Biochemist: A loop tryptophan, with another tryptophan right beside it, stands out at this site on a Microlunatus peroxiredoxin. Our starting point is a 63-residue minibinder.

Target: MPVAKPPTEPVVAGAVAPDFRAPNQHGQEIRLSALRGRRVALVFYPWAFSSICTSELSELRDLAPRLADRELTVLALSCDAMFTLRAYADTEGLAFDLVSDWWPHGRIAQAYGVFDAELGCARRGTFLIEADGTVVSATVTPIGERRDLSALLLD

Starting binder: SSEENKEEKEAMKERMKEMAKRYKRRLKYMKKNGDGSEKAIKEFKKHFKQEMKAIMKLMKKLA

Predicted complex (target, then binder):
Amino acid sequence: MPVAKPPTEPVVAGAVAPDFRAPNQHGQEIRLSALRGRRVALVFYPWAFSSICTSELSELRDLAPRLADRELTVLALSCDAMFTLRAYADTEGLAFDLVSDWWPHGRIAQAYGVFDAELGCARRGTFLIEADGTVVSATVTPIGERRDLSALLLD
Amino acid sequence: SSEENKEEKEAMKERMKEMAKRYKRRLKYMKKNGDGSEKAIKEFKKHFKQEMKAIMKLMKKLA
């Protein structure tokens, strides 16, 4: 069976968000289509234990109550294995879902057009998805630059 | 069939080789760009080793 080529460009606003099914750090299945009816932010990041990623995810942890007040569900995604994400969450006190895009490696990041094949990681893609599953905002920040996650509080 | 398993196992070996190359590039990137304390790099190396072991277990299921 031929393998479809992954998109080379990030998913854009107006597109239907590609569905996925993958475990969080606790082994619980996260399925994007099961979250219809909720606003969702997908926060892709390169890998656990990076200083920049840890700084970003610590900010996200601190913002979480305010994001919950705006009824925005946050999923953070990296190409790390579930057990790596569990250790990361325990070490850094992260309570929101860390979704494992580990096997097949980077398949969710590829579907969203944010997979860096050379480093084998997700680029810093931020996708805001409305309750109907439509992407309404898509931003990609370079891997070496910290993104401003307080922007998720707008709207 | 054993031929389907052989093809899948060989594809998995190729993915393992590519993941190892990507890991080395990630380490080089982290060190060059200061993206990690000495402790953070140790944790990254530890968990990469565990990830490679997990792939080896998946390959054994295809044998």

Structural biologist: That tryptophan is the target's W103, and the binder meets the site with two helices and their connecting loop. The complexes are models, and every binding outcome is predicted from them, not measured.

Biochemist: The first trial pairs R26K in helix 1 with E43R in helix 2. R26 lies against target W47 and L119 and hydrogen-bonds to the L119 and G120 backbone, while E43 touches target F49. Are they worth adopting?

Structural biologist: Yes, predicted binding improves greatly, and this becomes the reference. K26 keeps W47 and L119 without those hydrogen bonds, R43 adds target T91, and binder R25 gains a salt bridge to target E118. Neither substitution can take the credit alone.

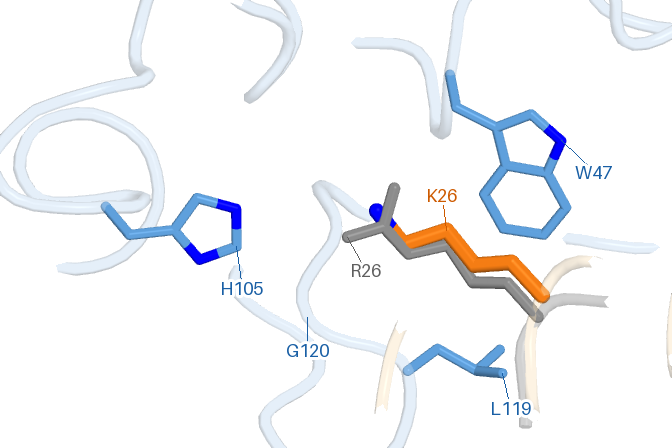
R26K near target W47, L119 and G120, with the old side chain gray, the new one orange and target residues blue. Here and below, any dashes link polar atoms that lie close in one sampled model; the text counts only contacts that most of the models share.

Biochemist: R15, in helix 1, rests against target W103. What does R15Q do?

Structural biologist: It strengthens predicted binding and carries forward. Glutamine keeps that contact, so a smaller, neutral but polar side chain may suit this spot.

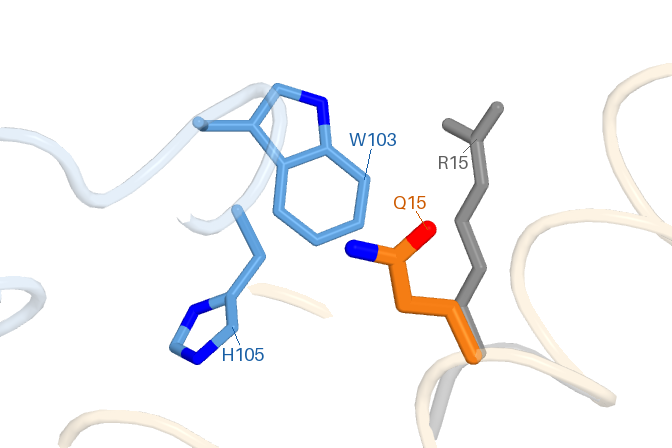
R15Q beside target W103 and H105.

Biochemist: E18, also in helix 1, has no steady target contact. E18L: keep or toss?

Structural biologist: Keep; modelled binding improves, and L18 joins the reference. It has no steady contact either, so the interface doesn't explain the gain.

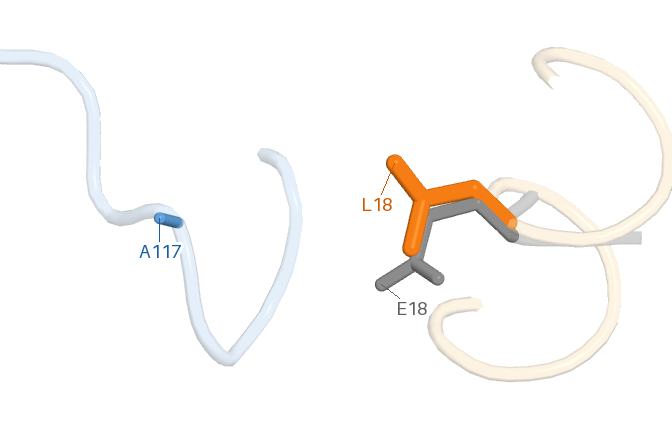
E18L with target A117.

Biochemist: In helix 1, M12 touches target W103, and R22 meets target F115, L119 and G120 while hydrogen-bonding to the A117 backbone. Would M12L with R22V be worth keeping?

Structural biologist: No, predicted binding declines. L12 retains W103, but V22 gives up F115 and A117, and binder R25 loses its salt bridge. Valine's low helix propensity might contribute, though the substitutions aren't separated.

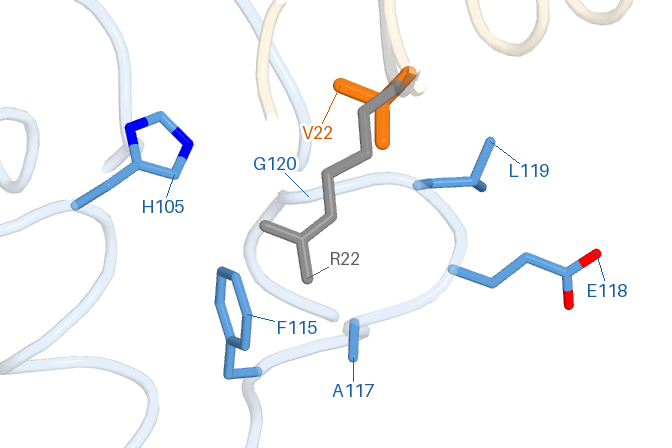
R22V among target F115, A117, L119 and G120.

Biochemist: R25, in helix 1, has that salt bridge and a hydrogen bond to the target E118 backbone. Loop residue G34 grazes target S51, and R43 touches target F49. What do R25N, G34T and R43V do?

Structural biologist: They weaken computed binding. T34 and V43 touch what their predecessors did. N25 keeps the hydrogen bond but lacks the charge for a salt bridge, and binder G36 loses its backbone bond to target S51. Either loss could matter.

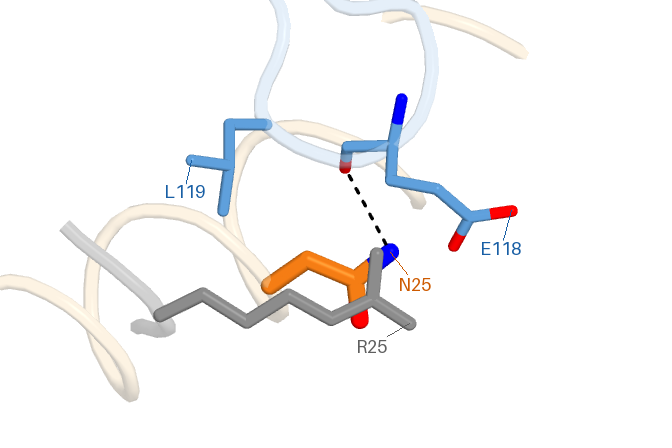
R25N beside target E118 and L119.

Biochemist: Y29, in helix 1, lies against target W47 and I143. Keep or toss Y29F?

Structural biologist: Either; predicted binding is essentially unaffected, so Y29 stays. Phenylalanine holds both contacts and adds target G144, suggesting the hydroxyl is dispensable.

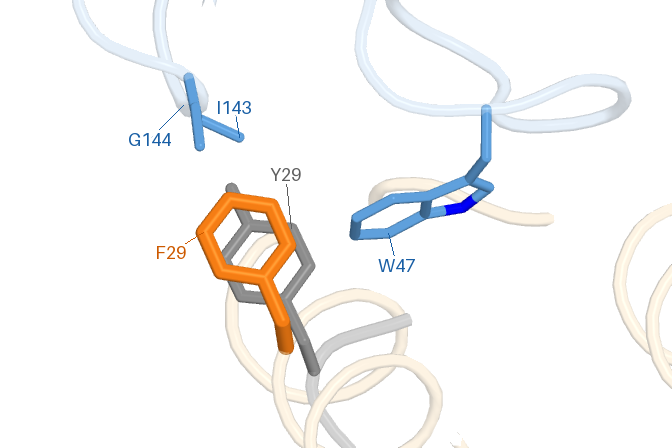
Y29F with target W47, I143 and G144.

Biochemist: R22 and R25 engage the target loop around E118, while binder H47, in helix 2, touches target F49 and T84. Are R22L, R25K and H47A worth adopting?

Structural biologist: Not especially; modelled binding barely changes, and the reference stands. L22 keeps target L119 and G120, K25 only brushes E118 and L119, and A47 keeps F49. New contacts from binder A11 to target W103 and binder Q15 to target W102 may offset the losses.

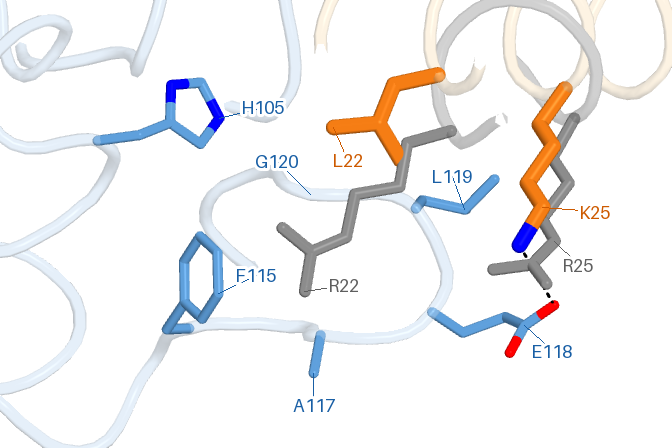
R22L and R25K along target F115, A117, E118, L119 and G120.

Biochemist: With R22 on that same loop and R43 against target F49, what do R22D and R43K do?

Structural biologist: They weaken predicted binding sharply. K43 forms a salt bridge with target E92, but D22 leaves the loop for target W102, close to the negative D80. Binder M12 and Q15 also lose target W103. Charge repulsion is a plausible cause, though not an isolated one.

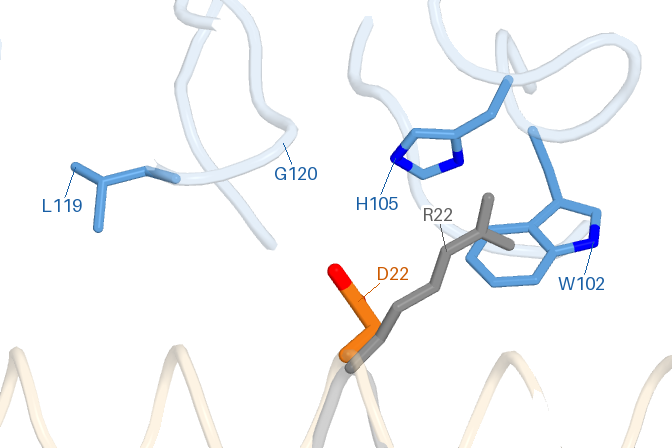
R22D near target W102, H105, L119 and G120, with the old binder laid onto the new pose.

Biochemist: Loop residue G36 makes a backbone hydrogen bond to target S51. Binder E51, in helix 2, sits near target D80, touches A81, F83 and W102, and hydrogen-bonds to T84 and the A81 backbone. Keep or toss G36N with E51D?

Structural biologist: Toss; computed binding is far worse. N36 has no steady contact, and its neighbor D35 loses hydrogen bonds to target S50 and I52. D51 loses F83 and the A81 bond. Either disturbance could be responsible.

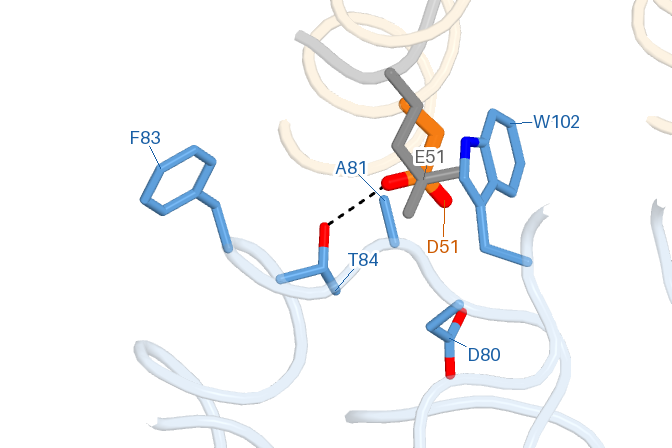
E51D among target D80, A81, F83, T84 and W102.

Biochemist: Binder M12 touches target W103, R25 pairs with target E118, and H47 meets target F49 and T84. Would M12A, R25K and H47A be worth keeping?

Structural biologist: Yes, predicted binding improves, and all three enter the reference. A12 still touches W103, K25 keeps the salt bridge and adds target L119, and A47 retains T84. Binder E8 now hydrogen-bonds to W103, and binder Q15 to target H105. Alanine may make room around the tryptophan, but M12A isn't tested alone.

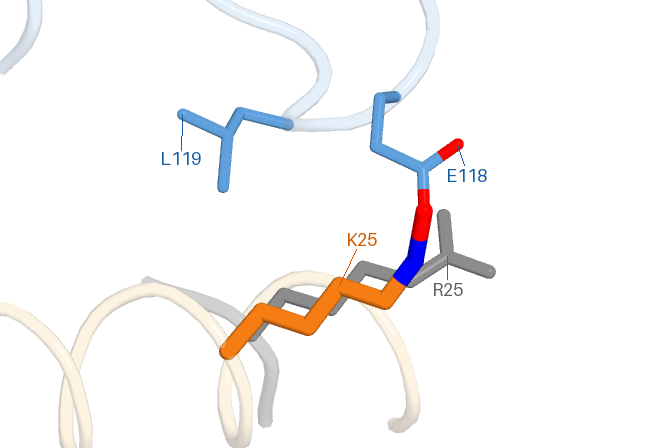
R25K beside target E118 and L119.

Biochemist: R22 now touches target L119 and G120 and bonds to the A117 backbone. What does R22L do alone?

Structural biologist: Nothing notable; predicted binding holds steady, and R22 stays. Leucine meets target H105 and G120, while contact with target W103 passes from binder E8 and A12 to E14. The arginine's hydrogen bond seems expendable.

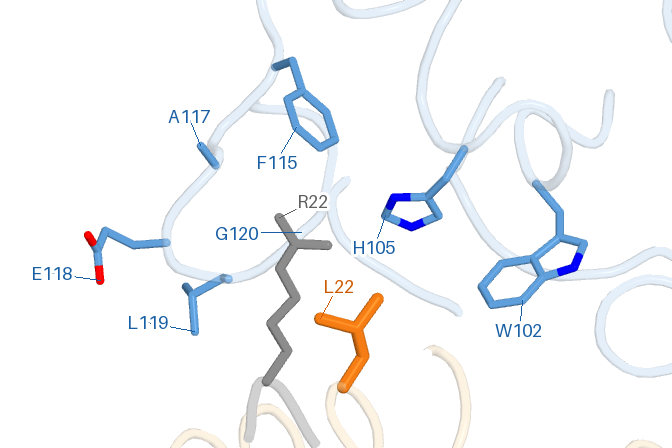
R22L near target H105, A117, L119 and G120.

Biochemist: Binder E51 now hydrogen-bonds to target W102 as well as T84 and the A81 backbone. M59, in helix 2, has no steady contact. Keep or toss E51D with M59I?

Structural biologist: Toss; modelled binding worsens greatly. I59 also lacks steady contact. D51 keeps T84 but bonds to the target's F83 and T84 backbone instead of A81 and W102, perhaps because it is shorter.

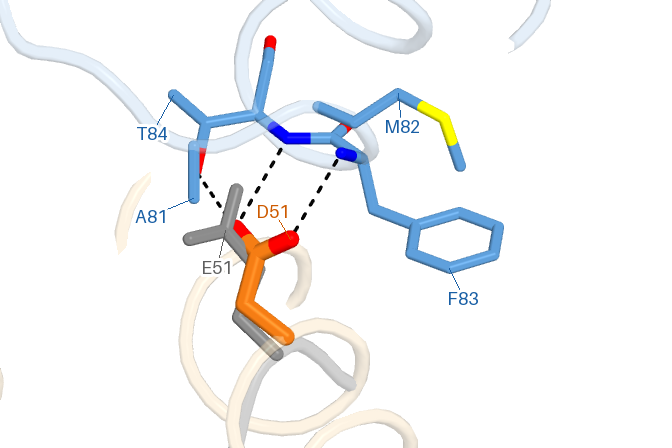
E51D with target A81, F83 and T84, the old binder laid onto the new pose.

Biochemist: Starting from those same E51 contacts, would E51D alone be worth adopting?

Structural biologist: No, predicted binding declines steeply, so this substitution suffices for the damage. The same bonds are exchanged, the pose shifts, and binder E8 and A12 lose target W103. Even leaving the like charge of target D80 doesn't compensate. Glutamate's extra methylene probably lets it bond while the helices stay in place.

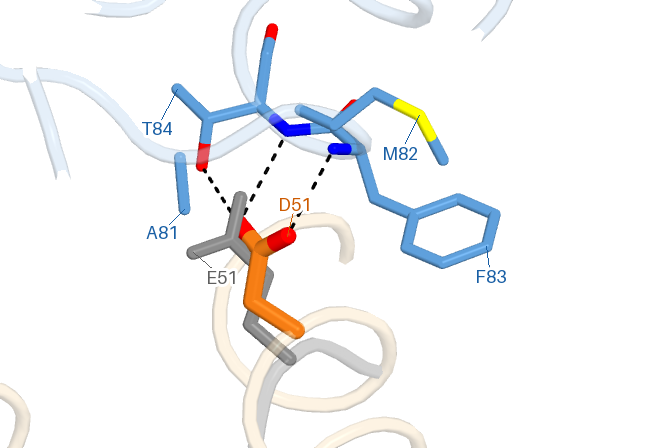
E51D alone beside target A81, F83 and T84, the old binder laid onto the new pose.

Biochemist: Binder Q15 touches target W103 and H105 and hydrogen-bonds to the histidine. What does Q15M do?

Structural biologist: It weakens predicted binding greatly. The model can't place this variant reliably, so its contacts are unknown. Methionine is similar in size but lacks the amide, which hints that polarity matters here.

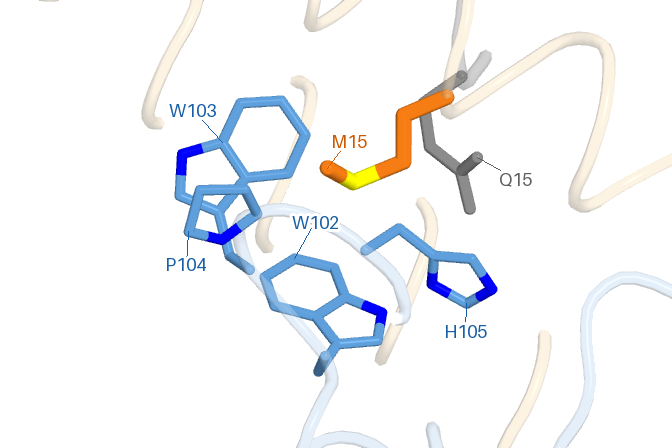
Q15M near target W103 and H105, with the variant laid onto the earlier design's pose.

Biochemist: Binder Q50, in helix 2, leans on target F83. Q50V: keep or toss?

Structural biologist: Either; computed binding is about the same, and Q50 remains. Valine also touches F83, so the ring apparently needs no polar partner.

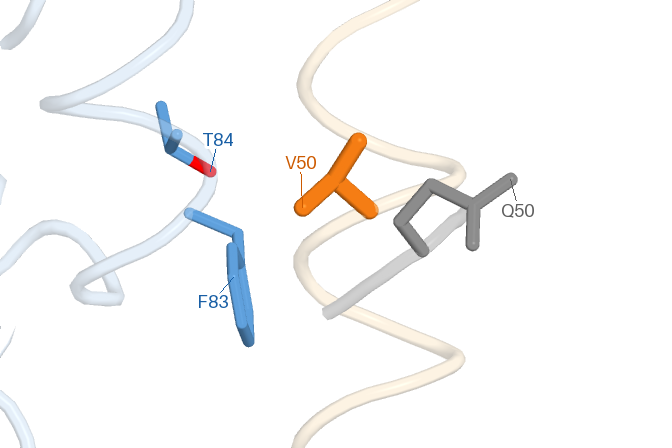
Q50V beside target F83 and T84.

Biochemist: R22 sits at target A117, L119 and G120, and M30, in helix 1, rests on target W47. Is R22L with M30L worth keeping?

Structural biologist: No, predicted binding falls sharply. The pose shifts, with L22 moving to target W102 and H105, and L30 leaving W47 for target F49 and S50. Since R22L alone is neutral, suspicion falls on M30L or the combination. Flexible methionine may fit W47 better than branched leucine.

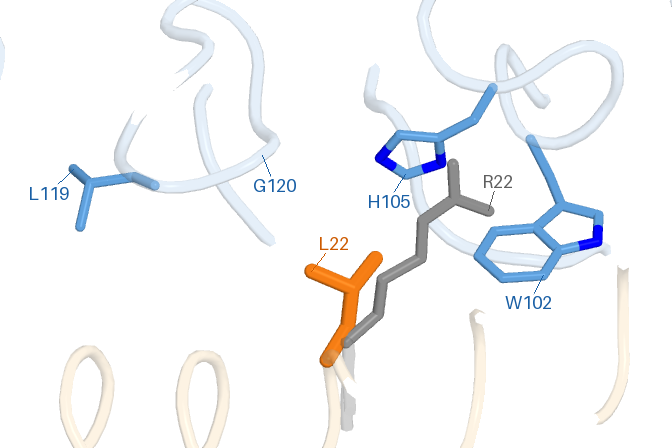
R22L near target W102, H105, L119 and G120, the old binder laid onto the new pose.

Biochemist: In helix 2, A40 touches target F49, Q50 touches target F83, and E51 bonds to target A81, T84 and W102. What do A40D, Q50V and E51D do?

Structural biologist: They weaken modelled binding greatly. D40 and V50 keep their aromatic partners, but D40 sits near the like-charged target E92, and D51 again loses its A81 and W102 bonds. E51D alone could account for the drop, so the effect of A40D is unclear.

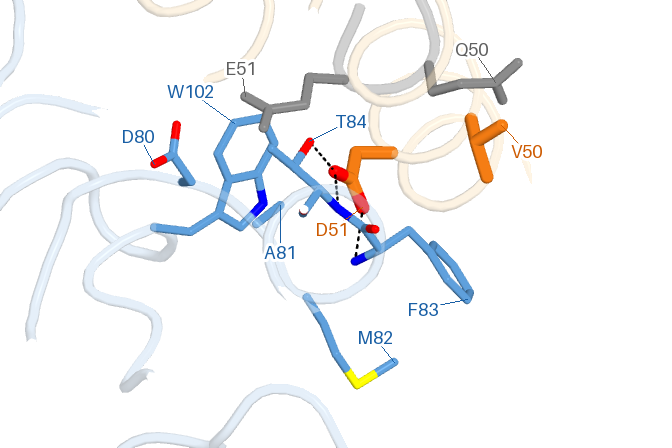
E51D and Q50V near target A81, F83, T84 and W102.

Biochemist: Binder R43 touches target F49 and T91. Keep or toss R43A?

Structural biologist: Either; predicted binding hardly moves, and R43 stays. Alanine keeps only F49, suggesting that neither the positive charge nor the T91 contact is essential.

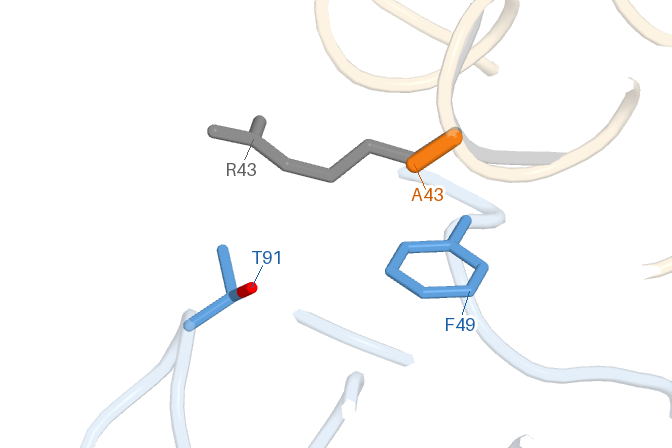
R43A with target F49 and T91.

Biochemist: Which design is best overall?

Structural biologist: The one carrying M12A, R15Q, E18L, R25K, R26K, E43R and H47A. Its modelled interface is confident, and its predicted binding is far better than at the start.

Final binder: SSEENKEEKEAAKEQMKLMAKRYKKKLKYMKKNGDGSEKAIKRFKKAFKQEMKAIMKLMKKLA

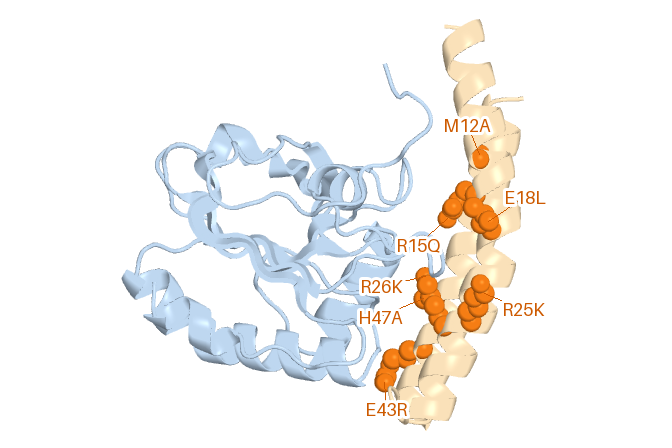
The final complex, with the target pale blue, the binder pale orange and side chains that differ from the start as orange spheres.

Biochemist: So what does this target want from a binder?

Structural biologist: The predictions favor covering its aromatics and anchoring the binder with well-placed polar groups. Binder A12, I55 and L58 meet target W103, while K26, Y29, M30 and F44 cover target W47. The clearest preferences are glutamate at binder position 51, reaching target A81, T84 and W102, and glutamine at 15, beside target W103 and H105.

With less certainty, they favor a positive residue at binder position 25 facing target E118, and an intact D35 and G36 loop against target S50, S51 and I52. Leucine at 18 helps for unexplained reasons. The binder tolerates phenylalanine at 29, leucine at 22, alanine at 43 and valine at 50. Avoid aspartate at 51 and methionine at 15, and be wary of leucine at 30 and of aspartate at 22, near target D80.